The target is a 4Fe-4S ferredoxin from the Patescibacteria group.

Target sequence: MPDFKPKIFQQGDRQAVVFHGLCKGCGLCILRCPKKAISFSKDDVGIYHTPTVVINLQKCQQCGLCEIICPDSAILIKK

Starting nanobody, numbered sequentially along its chain: EVQLVESGGRLVRTGGSLRLSCAASGRTSNINVMGWFRQAPGKEREVVAAINVRTGKTWHADFVKGRFTISRDNAKNTVYLQMNSLKPEDTAVYYCAAATRDPETGEWSDYWGQGTQVTVSS

Predicted structure:
């Protein structure tokens, strides 16, 4: 049975989460991230067997742009 | 914890319309994303639509292609699935689900309703 839980990228209290089941692999978040913190996953695929994304919290500044722009609503940024 | 209760599933004719409802109760402030899933006989459960409850941004699977619309009533902690132009292949049990984050621990959990049967006849 599929669950409805995201993949979690975490550093301390900060989280970036990706709902891989919603991600269609468009790459917009990668292109637009001002800190270049997002890349395609080599191991995970989304709803259409396209690569999903990985978020590097050492680079991420928690600006939230990726959450706002994601057309799949697949990314949430916490703290 | 969160409890989810679906309603609205019934028999409809091909081309018909139906609105499903999902009422959430309990620690609803922890809900970050809600969604609709379905499971047809002999098939795996699949995501149909989702909504980010903070931003209101919606997502729909390509196979429903403008026929289904997820929406939310914040005052009632209720999400809906408006289903138009129904086809026999839409016959399935439809489940509501919620993804929650505990603000104290940062842990994510999912909660599921019992499901509501939608049957589309030719």
């Amino acid at each position: 049975m599929p669950d409805f839980k995201p993949k979690i990228f975490q550093q301390g209290d900060r989280q970036a989460v990706v709902f891989h089941g919603l991600c269609k692999g468009c790459g917009l978040c990668i292109l637009r991230c001002p800190k270049k913190a997002i890349s395609f996953s080599k191991d995970d695929v989304g709803i259409y067997h396209t690569p999903t994304v990985v978020i590097n919290l050492q680079k991420c500044q928690q600006c939230g742009l990726c959450e706002i722009i994601c057309p799949d609503s697949a990314i949430l940024i916490k703290k | 914890e969160v409890q989810l209760v679906e309603s609205g599933g019934r028999l409809v004719r091909t081309g018909g319309s139906l609105r499903l409802s999902c009422a959430a109760s309990g620690r609803t402030s922890n809900i970050n994303v809600m969604g609709w899933f379905r499971q047809a006989p002999g098939k795996e459960r699949e995501v149909v639509a989702a909504i980010n409850v903070r931003t209101g941004k919606t997502w729909h699977a390509d196979f429903v292609k403008g026929r289904f619309t997820i929406s939310r009533d914040n005052a009632k902690n209720t999400v809906y699935l408006q289903m138009n132009s129904l086809k026999p292949e839409d016959t399935a049990v439809y489940y509501c689900a919620a993804a929650t984050r505990d603000p104290e621990t940062g842990e994510w959990s999912d909660y599921w309703g019992q499901g509501t049967q939608v049957t589309v006849s030719s």

All structures and effects on binding are computed predictions, not measurements.

## Step 1: M34I/A97S

Binder A97, in CDR3, rests against target F4, while M34 in CDR1 only grazes that ring. With M34I/A97S, predicted binding is much weaker, and no reliable binding geometry emerges. A hydroxyl beside the nonpolar ring may be costly, but the two substitutions cannot be judged separately.

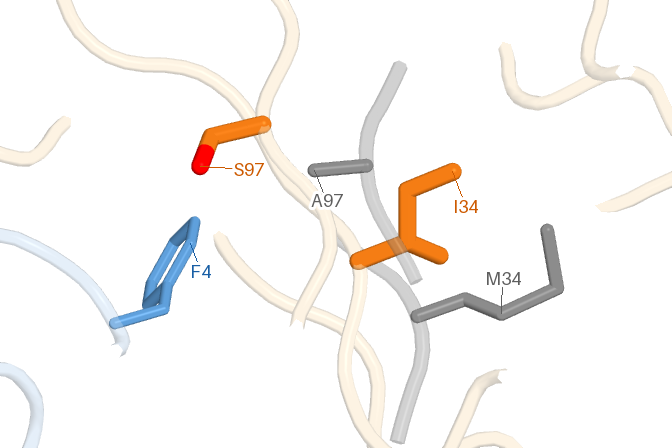
M34I/A97S near target F4, with old side chains gray, new ones orange and target residues blue. In every panel, a dashed line is a polar contact in that particular model; only those that persist from model to model count as bonds in the text.

## Step 2: A99L

A99L enlarges a CDR3 alanine that touches target F4 and F19. Predicted binding weakens sharply, leaving no convincing complex. Leucine usually suits aromatic neighbors, so the likely problem is lack of room.

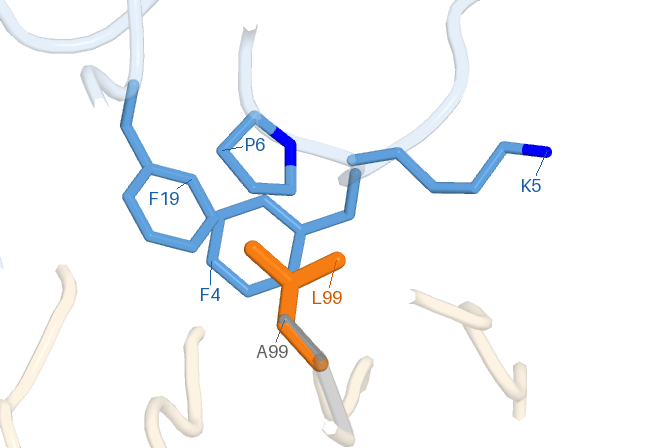
A99L overlaid on the parent's pose, with target F4, K5, P6 and F19.

## Step 3: W108Y

In CDR3, W108 covers target P6, I8, V17 and F19 and hydrogen-bonds to target Q15. W108Y makes predicted binding far weaker, and the nanobody's placement becomes uncertain. Tyrosine is also aromatic, but its single ring probably cannot span the same patch.

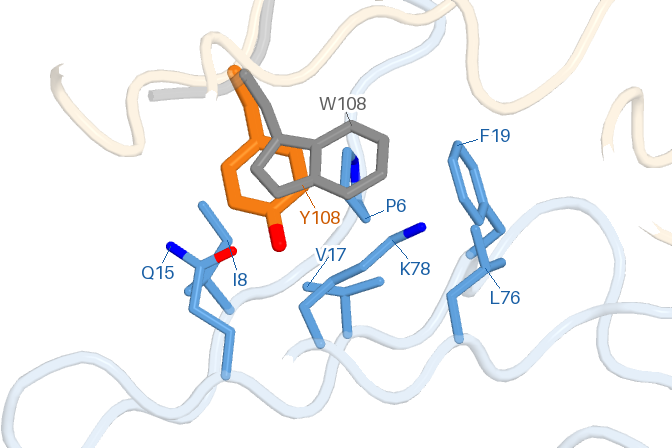
W108Y overlaid on the parent's pose, with target P6, I8, Q15, V17 and F19.

## Step 4: N30S/R101N

This pair replaces N30 in CDR1, which has no lasting target contact, and R101 in CDR3, which hydrogen-bonds to target Q15 and lies along target K78. Predicted binding is much weaker, with no dependable structure. Asparagine may be too short to reach the arginine's partners, although N30S could also contribute.

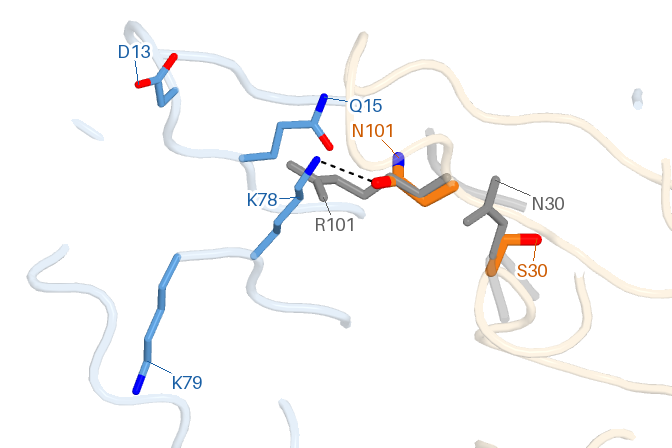
N30S/R101N with target D13, Q15, K78 and K79.

## Step 5: G106H/S109D

Both substitutions fall in CDR3, where the G106 backbone hydrogen-bonds to target Q15 and S109 brushes target K5. Predicted binding is stronger, and G106H/S109D becomes the parent sequence.

H106 keeps the backbone bond and leans on target D13, while D109 forms a salt bridge with target K5. Framework R45 also gains a hydrogen bond to the backbone of target P2. Added surface contact and complementary charge are both plausible causes.

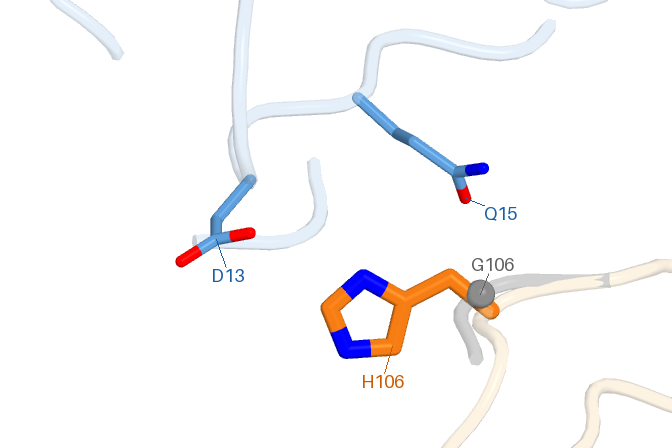
G106H with target D13 and Q15.

## Step 6: M34F

M34F places an aromatic ring at the CDR1 position that skims target F4. The result is stronger predicted binding, so F34 joins the parent sequence.

F34 itself still hardly reaches the target. Binder R54 no longer sits near the like charge of target K78, and binder K57 loses contact with target S73. These changes do not clearly explain the gain; phenylalanine may support the loop from within.

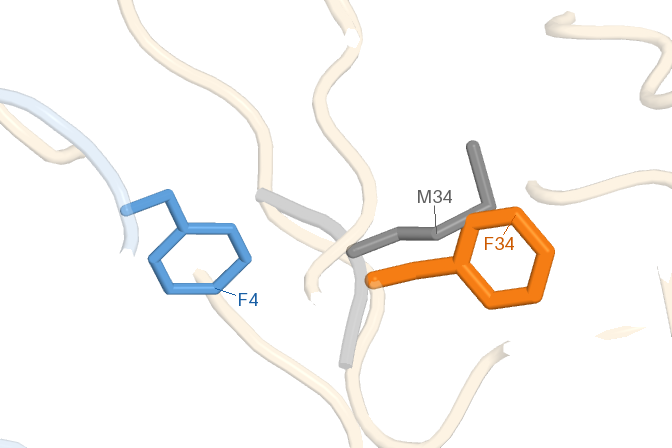
M34F beside target F4.

## Step 7: V33N/F34M

In CDR1, V33 nestles against target F4, F19 and L76, and F34 lies at the fringe of target F4. Predicted binding is far weaker with V33N/F34M.

N33 retains both target phenylalanines, but neither it nor binder N32 now packs against target L76. Binder R45 and K57 lose hydrogen bonds to the target backbone at P2 and C70. A polar amide probably suits this hydrophobic patch poorly, and F34M also undoes the previous gain.

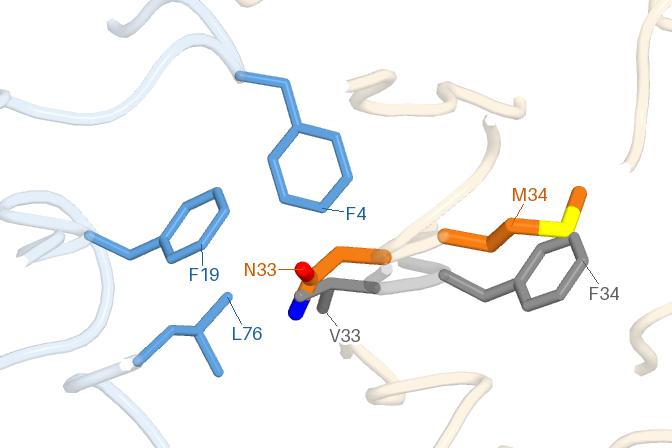
V33N/F34M with target F4, F19 and L76.

## Step 8: A99E

A99E puts a carboxylate where the binder's methyl group meets target F4 and F19. The variant has much weaker predicted binding and no well-defined docking position. Burying a charge is probably costly, but the similar result with leucine points to size as a shared problem.

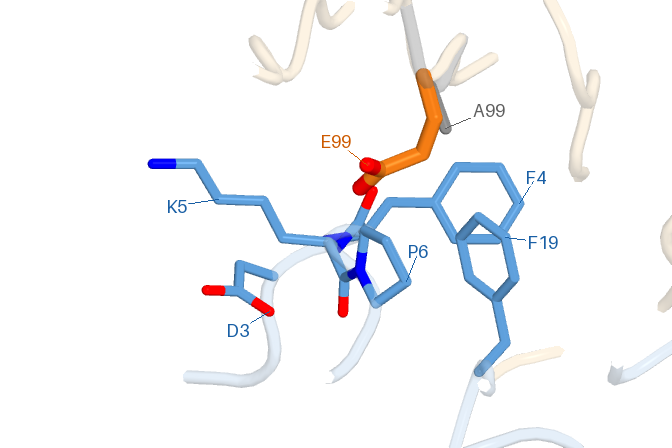
A99E overlaid on the parent's pose, with target D3, F4, K5, P6 and F19.

## Step 9: D110E

D110 in CDR3 touches target F4 and K5, hydrogen-bonds to the F4 backbone and sits near the like charge of target D3. Lengthening it through D110E leaves predicted binding much weaker.

E110 keeps its interactions with target F4 but loses target K5. The salt bridge from binder D109 disappears too, as does the hydrogen bond from binder R45 to target P2. One extra methylene apparently disturbs the fit along the target's N-terminal segment.

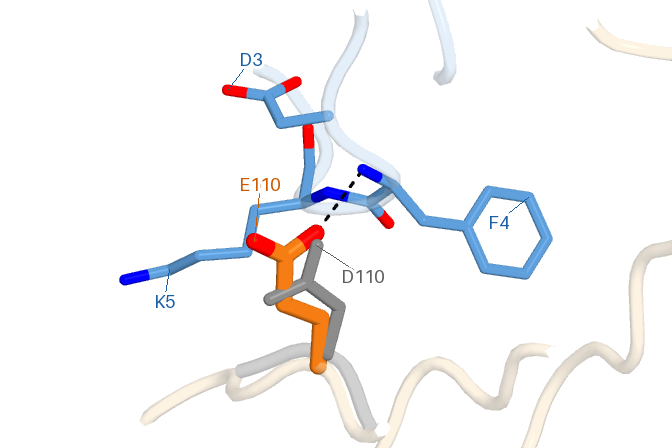
D110E with target D3, F4 and K5.

## Step 10: N32P

N32 in CDR1 contacts target L76 and hydrogen-bonds to target K78. After N32P, predicted binding is far weaker. Proline still touches the leucine, but its side chain cannot hydrogen-bond. That loss, perhaps with a more constrained backbone, is the likely cause.

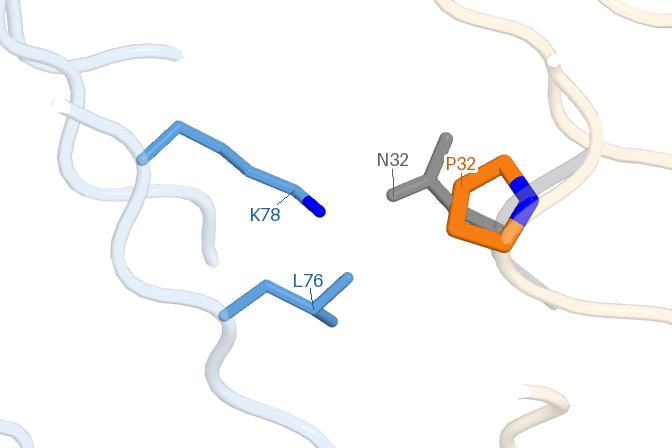
N32P with target L76 and K78.

## Step 11: N32P/D110Y

Here the binder exchanges both N32, the partner of target L76 and K78, and D110, the partner of target F4 and K5. Predicted binding is much weaker, and the complex cannot be modelled reliably. Because N32P alone causes a large loss, little can be concluded about the tyrosine.

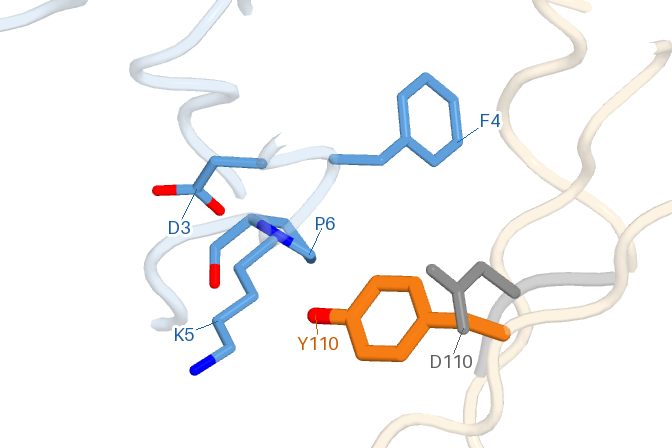
D110Y with target D3, F4, K5 and P6.

## Step 12: A97M/D110K

A97M adds bulk against target F4, while D110K reverses a charge beside target D3, F4 and K5. Together they give far weaker predicted binding and no trustworthy pose. Lysine could attract target D3 but also repel target K5, and methionine may crowd the ring.

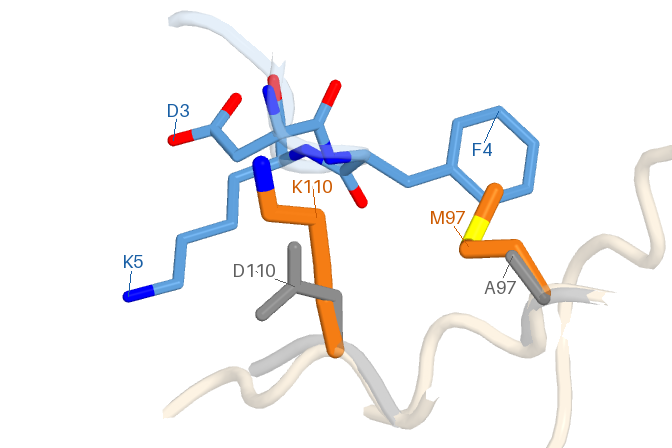
A97M/D110K overlaid on the parent's pose, with target D3, F4 and K5.

## Step 13: G35A/N52F

G35 in CDR1 has only glancing contact with target F4, as does N52 in CDR2 with target E67 and L76. Enlarging both with G35A/N52F greatly weakens predicted binding. No clear bound arrangement remains to explain why, though either position may have little spare room.

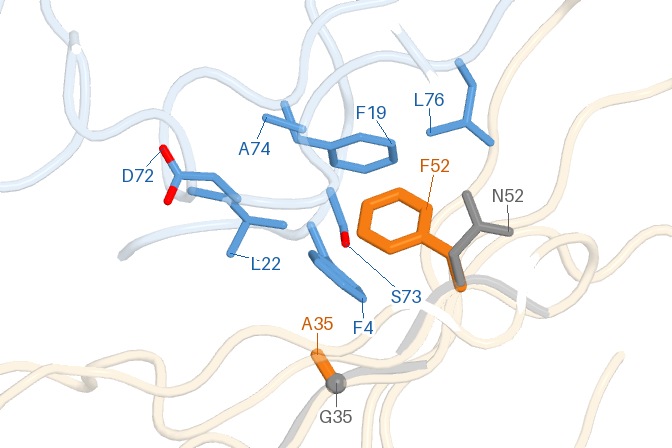
G35A/N52F overlaid on the parent's pose, with target residues including F4, F19, L22 and L76.

## Step 14: W59I

W59 in CDR2 lies against target L22, K24, I47 and D72, hydrogen-bonding to D72 and the L22 backbone. Predicted binding is much weaker for W59I, whose orientation on the target is uncertain. Isoleucine lacks both the broad ring and its NH donor, so hydrophobicity alone seems insufficient.

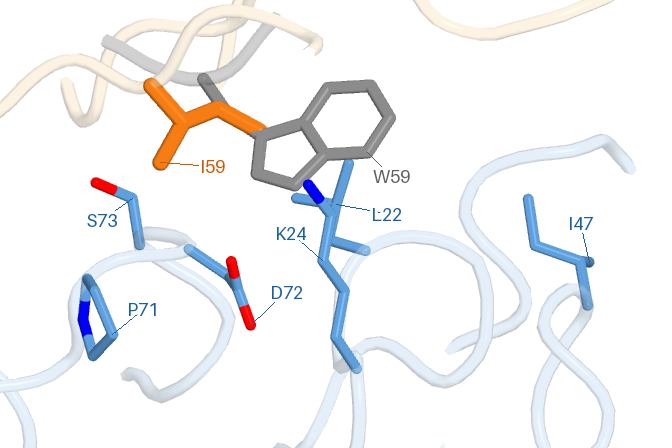
W59I with target L22, K24, I47, P71, D72 and S73.

## Step 15: W108M/D109Y

This step replaces binder W108, which now reaches target K78 as well as Q15 and the patch around V17, and binder D109, which pairs with target K5. Far weaker predicted binding follows, without a credible pose. Losing the large ring, the negative charge or both could be responsible.

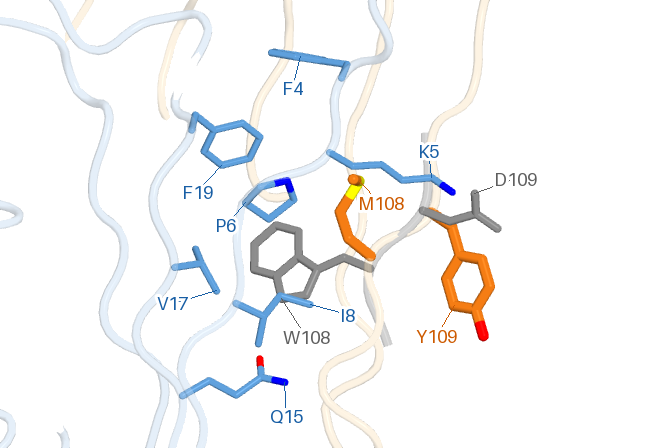
W108M/D109Y overlaid on the parent's pose, with target K5, P6, I8, Q15, V17 and F19.

## Step 16: H106N

Binder H106 rests on target D13 and bonds through its backbone to target Q15. With H106N, predicted binding is weaker, so histidine stays.

N106 keeps that bond and adds one to the backbone of target D13. However, binder R101, W108 and D109 lose interactions with target Q15, K78 and K5, respectively, while framework W112 gains contact with target F4. The losses across CDR3 appear to outweigh the gains.

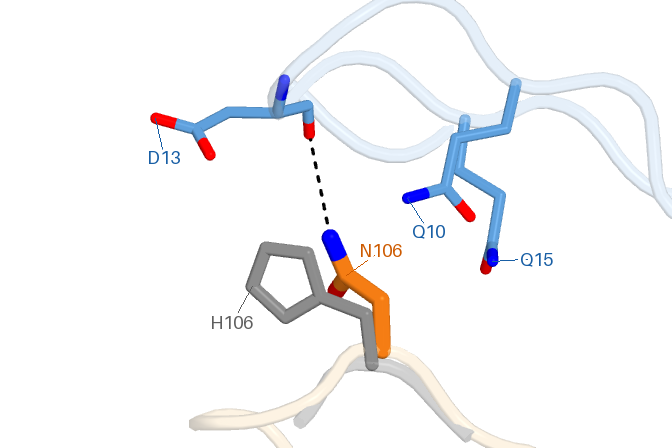
H106N with target Q10, D13 and Q15.

## Step 17: H106R

H106R replaces the same histidine, next to target D13 and Q15, with a longer, positively charged residue. Predicted binding is essentially unchanged, and the parent sequence is retained. R106 preserves both contacts and adds a salt bridge to target D13, whose benefit may be offset by desolvating and immobilizing a flexible side chain.

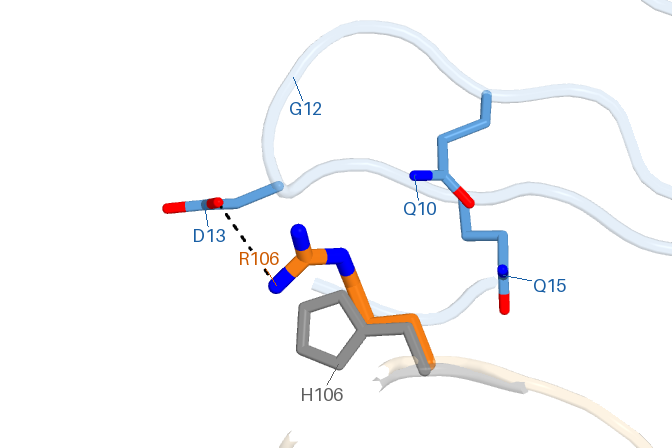
H106R with target Q10, G12, D13 and Q15.

## Step 18: T55L

T55 in CDR2 only just reaches target E67. T55L strengthens predicted binding and enters the parent sequence. Leucine now packs against the glutamate, probably taking advantage of the nonpolar methylene groups that even this charged residue offers.

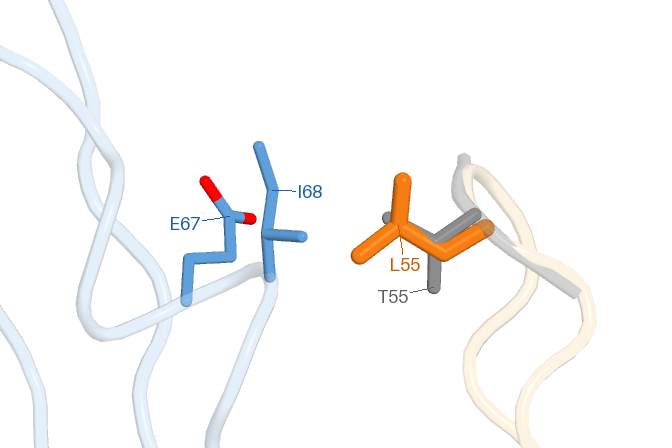
T55L with target E67 and I68.

## Step 19: V33I

V33I adds one carbon to the binder side chain facing target F4, F19 and L76. Predicted binding becomes much weaker. I33 touches the same residues, so the contacts do not explain the loss; the site may be too snug for it.

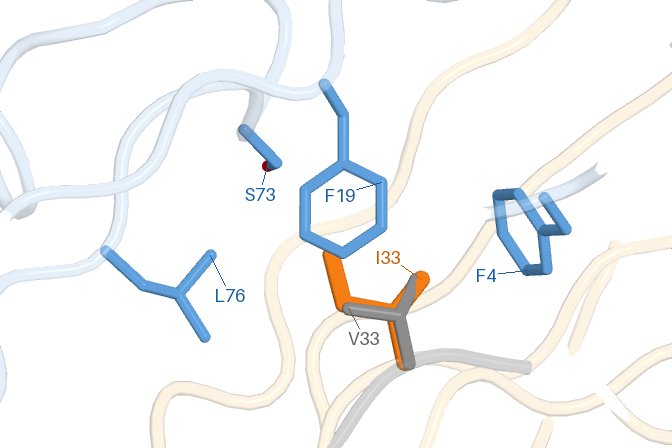
V33I with target F4, F19, S73 and L76.

## The resulting design

The best design is M34F/T55L/G106H/S109D, with predicted binding much stronger than that of the starting nanobody and a confidently modelled interface.

Final sequence: EVQLVESGGRLVRTGGSLRLSCAASGRTSNINVFGWFRQAPGKEREVVAAINVRLGKTWHADFVKGRFTISRDNAKNTVYLQMNSLKPEDTAVYYCAAATRDPETHEWDDYWGQGTQVTVSS

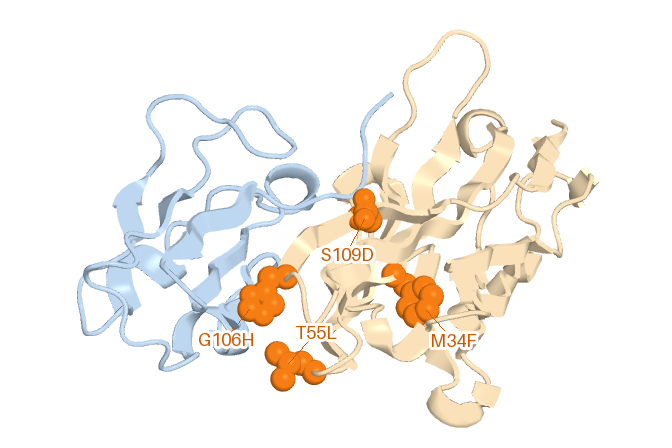
The final complex, with the target pale blue, the binder pale orange and the substituted side chains as orange spheres.

## What the target wants from a binder

The predictions favor small nonpolar binder residues against target F4 and F19: valine at 33, alanine at 99 and probably alanine at 97. They favor tryptophan at binder positions 59 and 108, where it combines broad coverage with hydrogen bonding.

Around this core, the favored polar pairings are binder N32 with target K78, binder D110 with the target F4 backbone and, less certainly, binder R101 and D109 with target Q15 and K5. Gains come at lightly engaged binder positions: phenylalanine at 34, leucine at 55, and histidine at 106 together with aspartate at 109. Arginine serves about equally well at 106.

The predictions argue against added bulk or polarity facing the target's F4 and F19, smaller replacements for either tryptophan, and proline at binder position 32. Where the fit is already close, they disfavor even conservative substitutions such as V33I and D110E.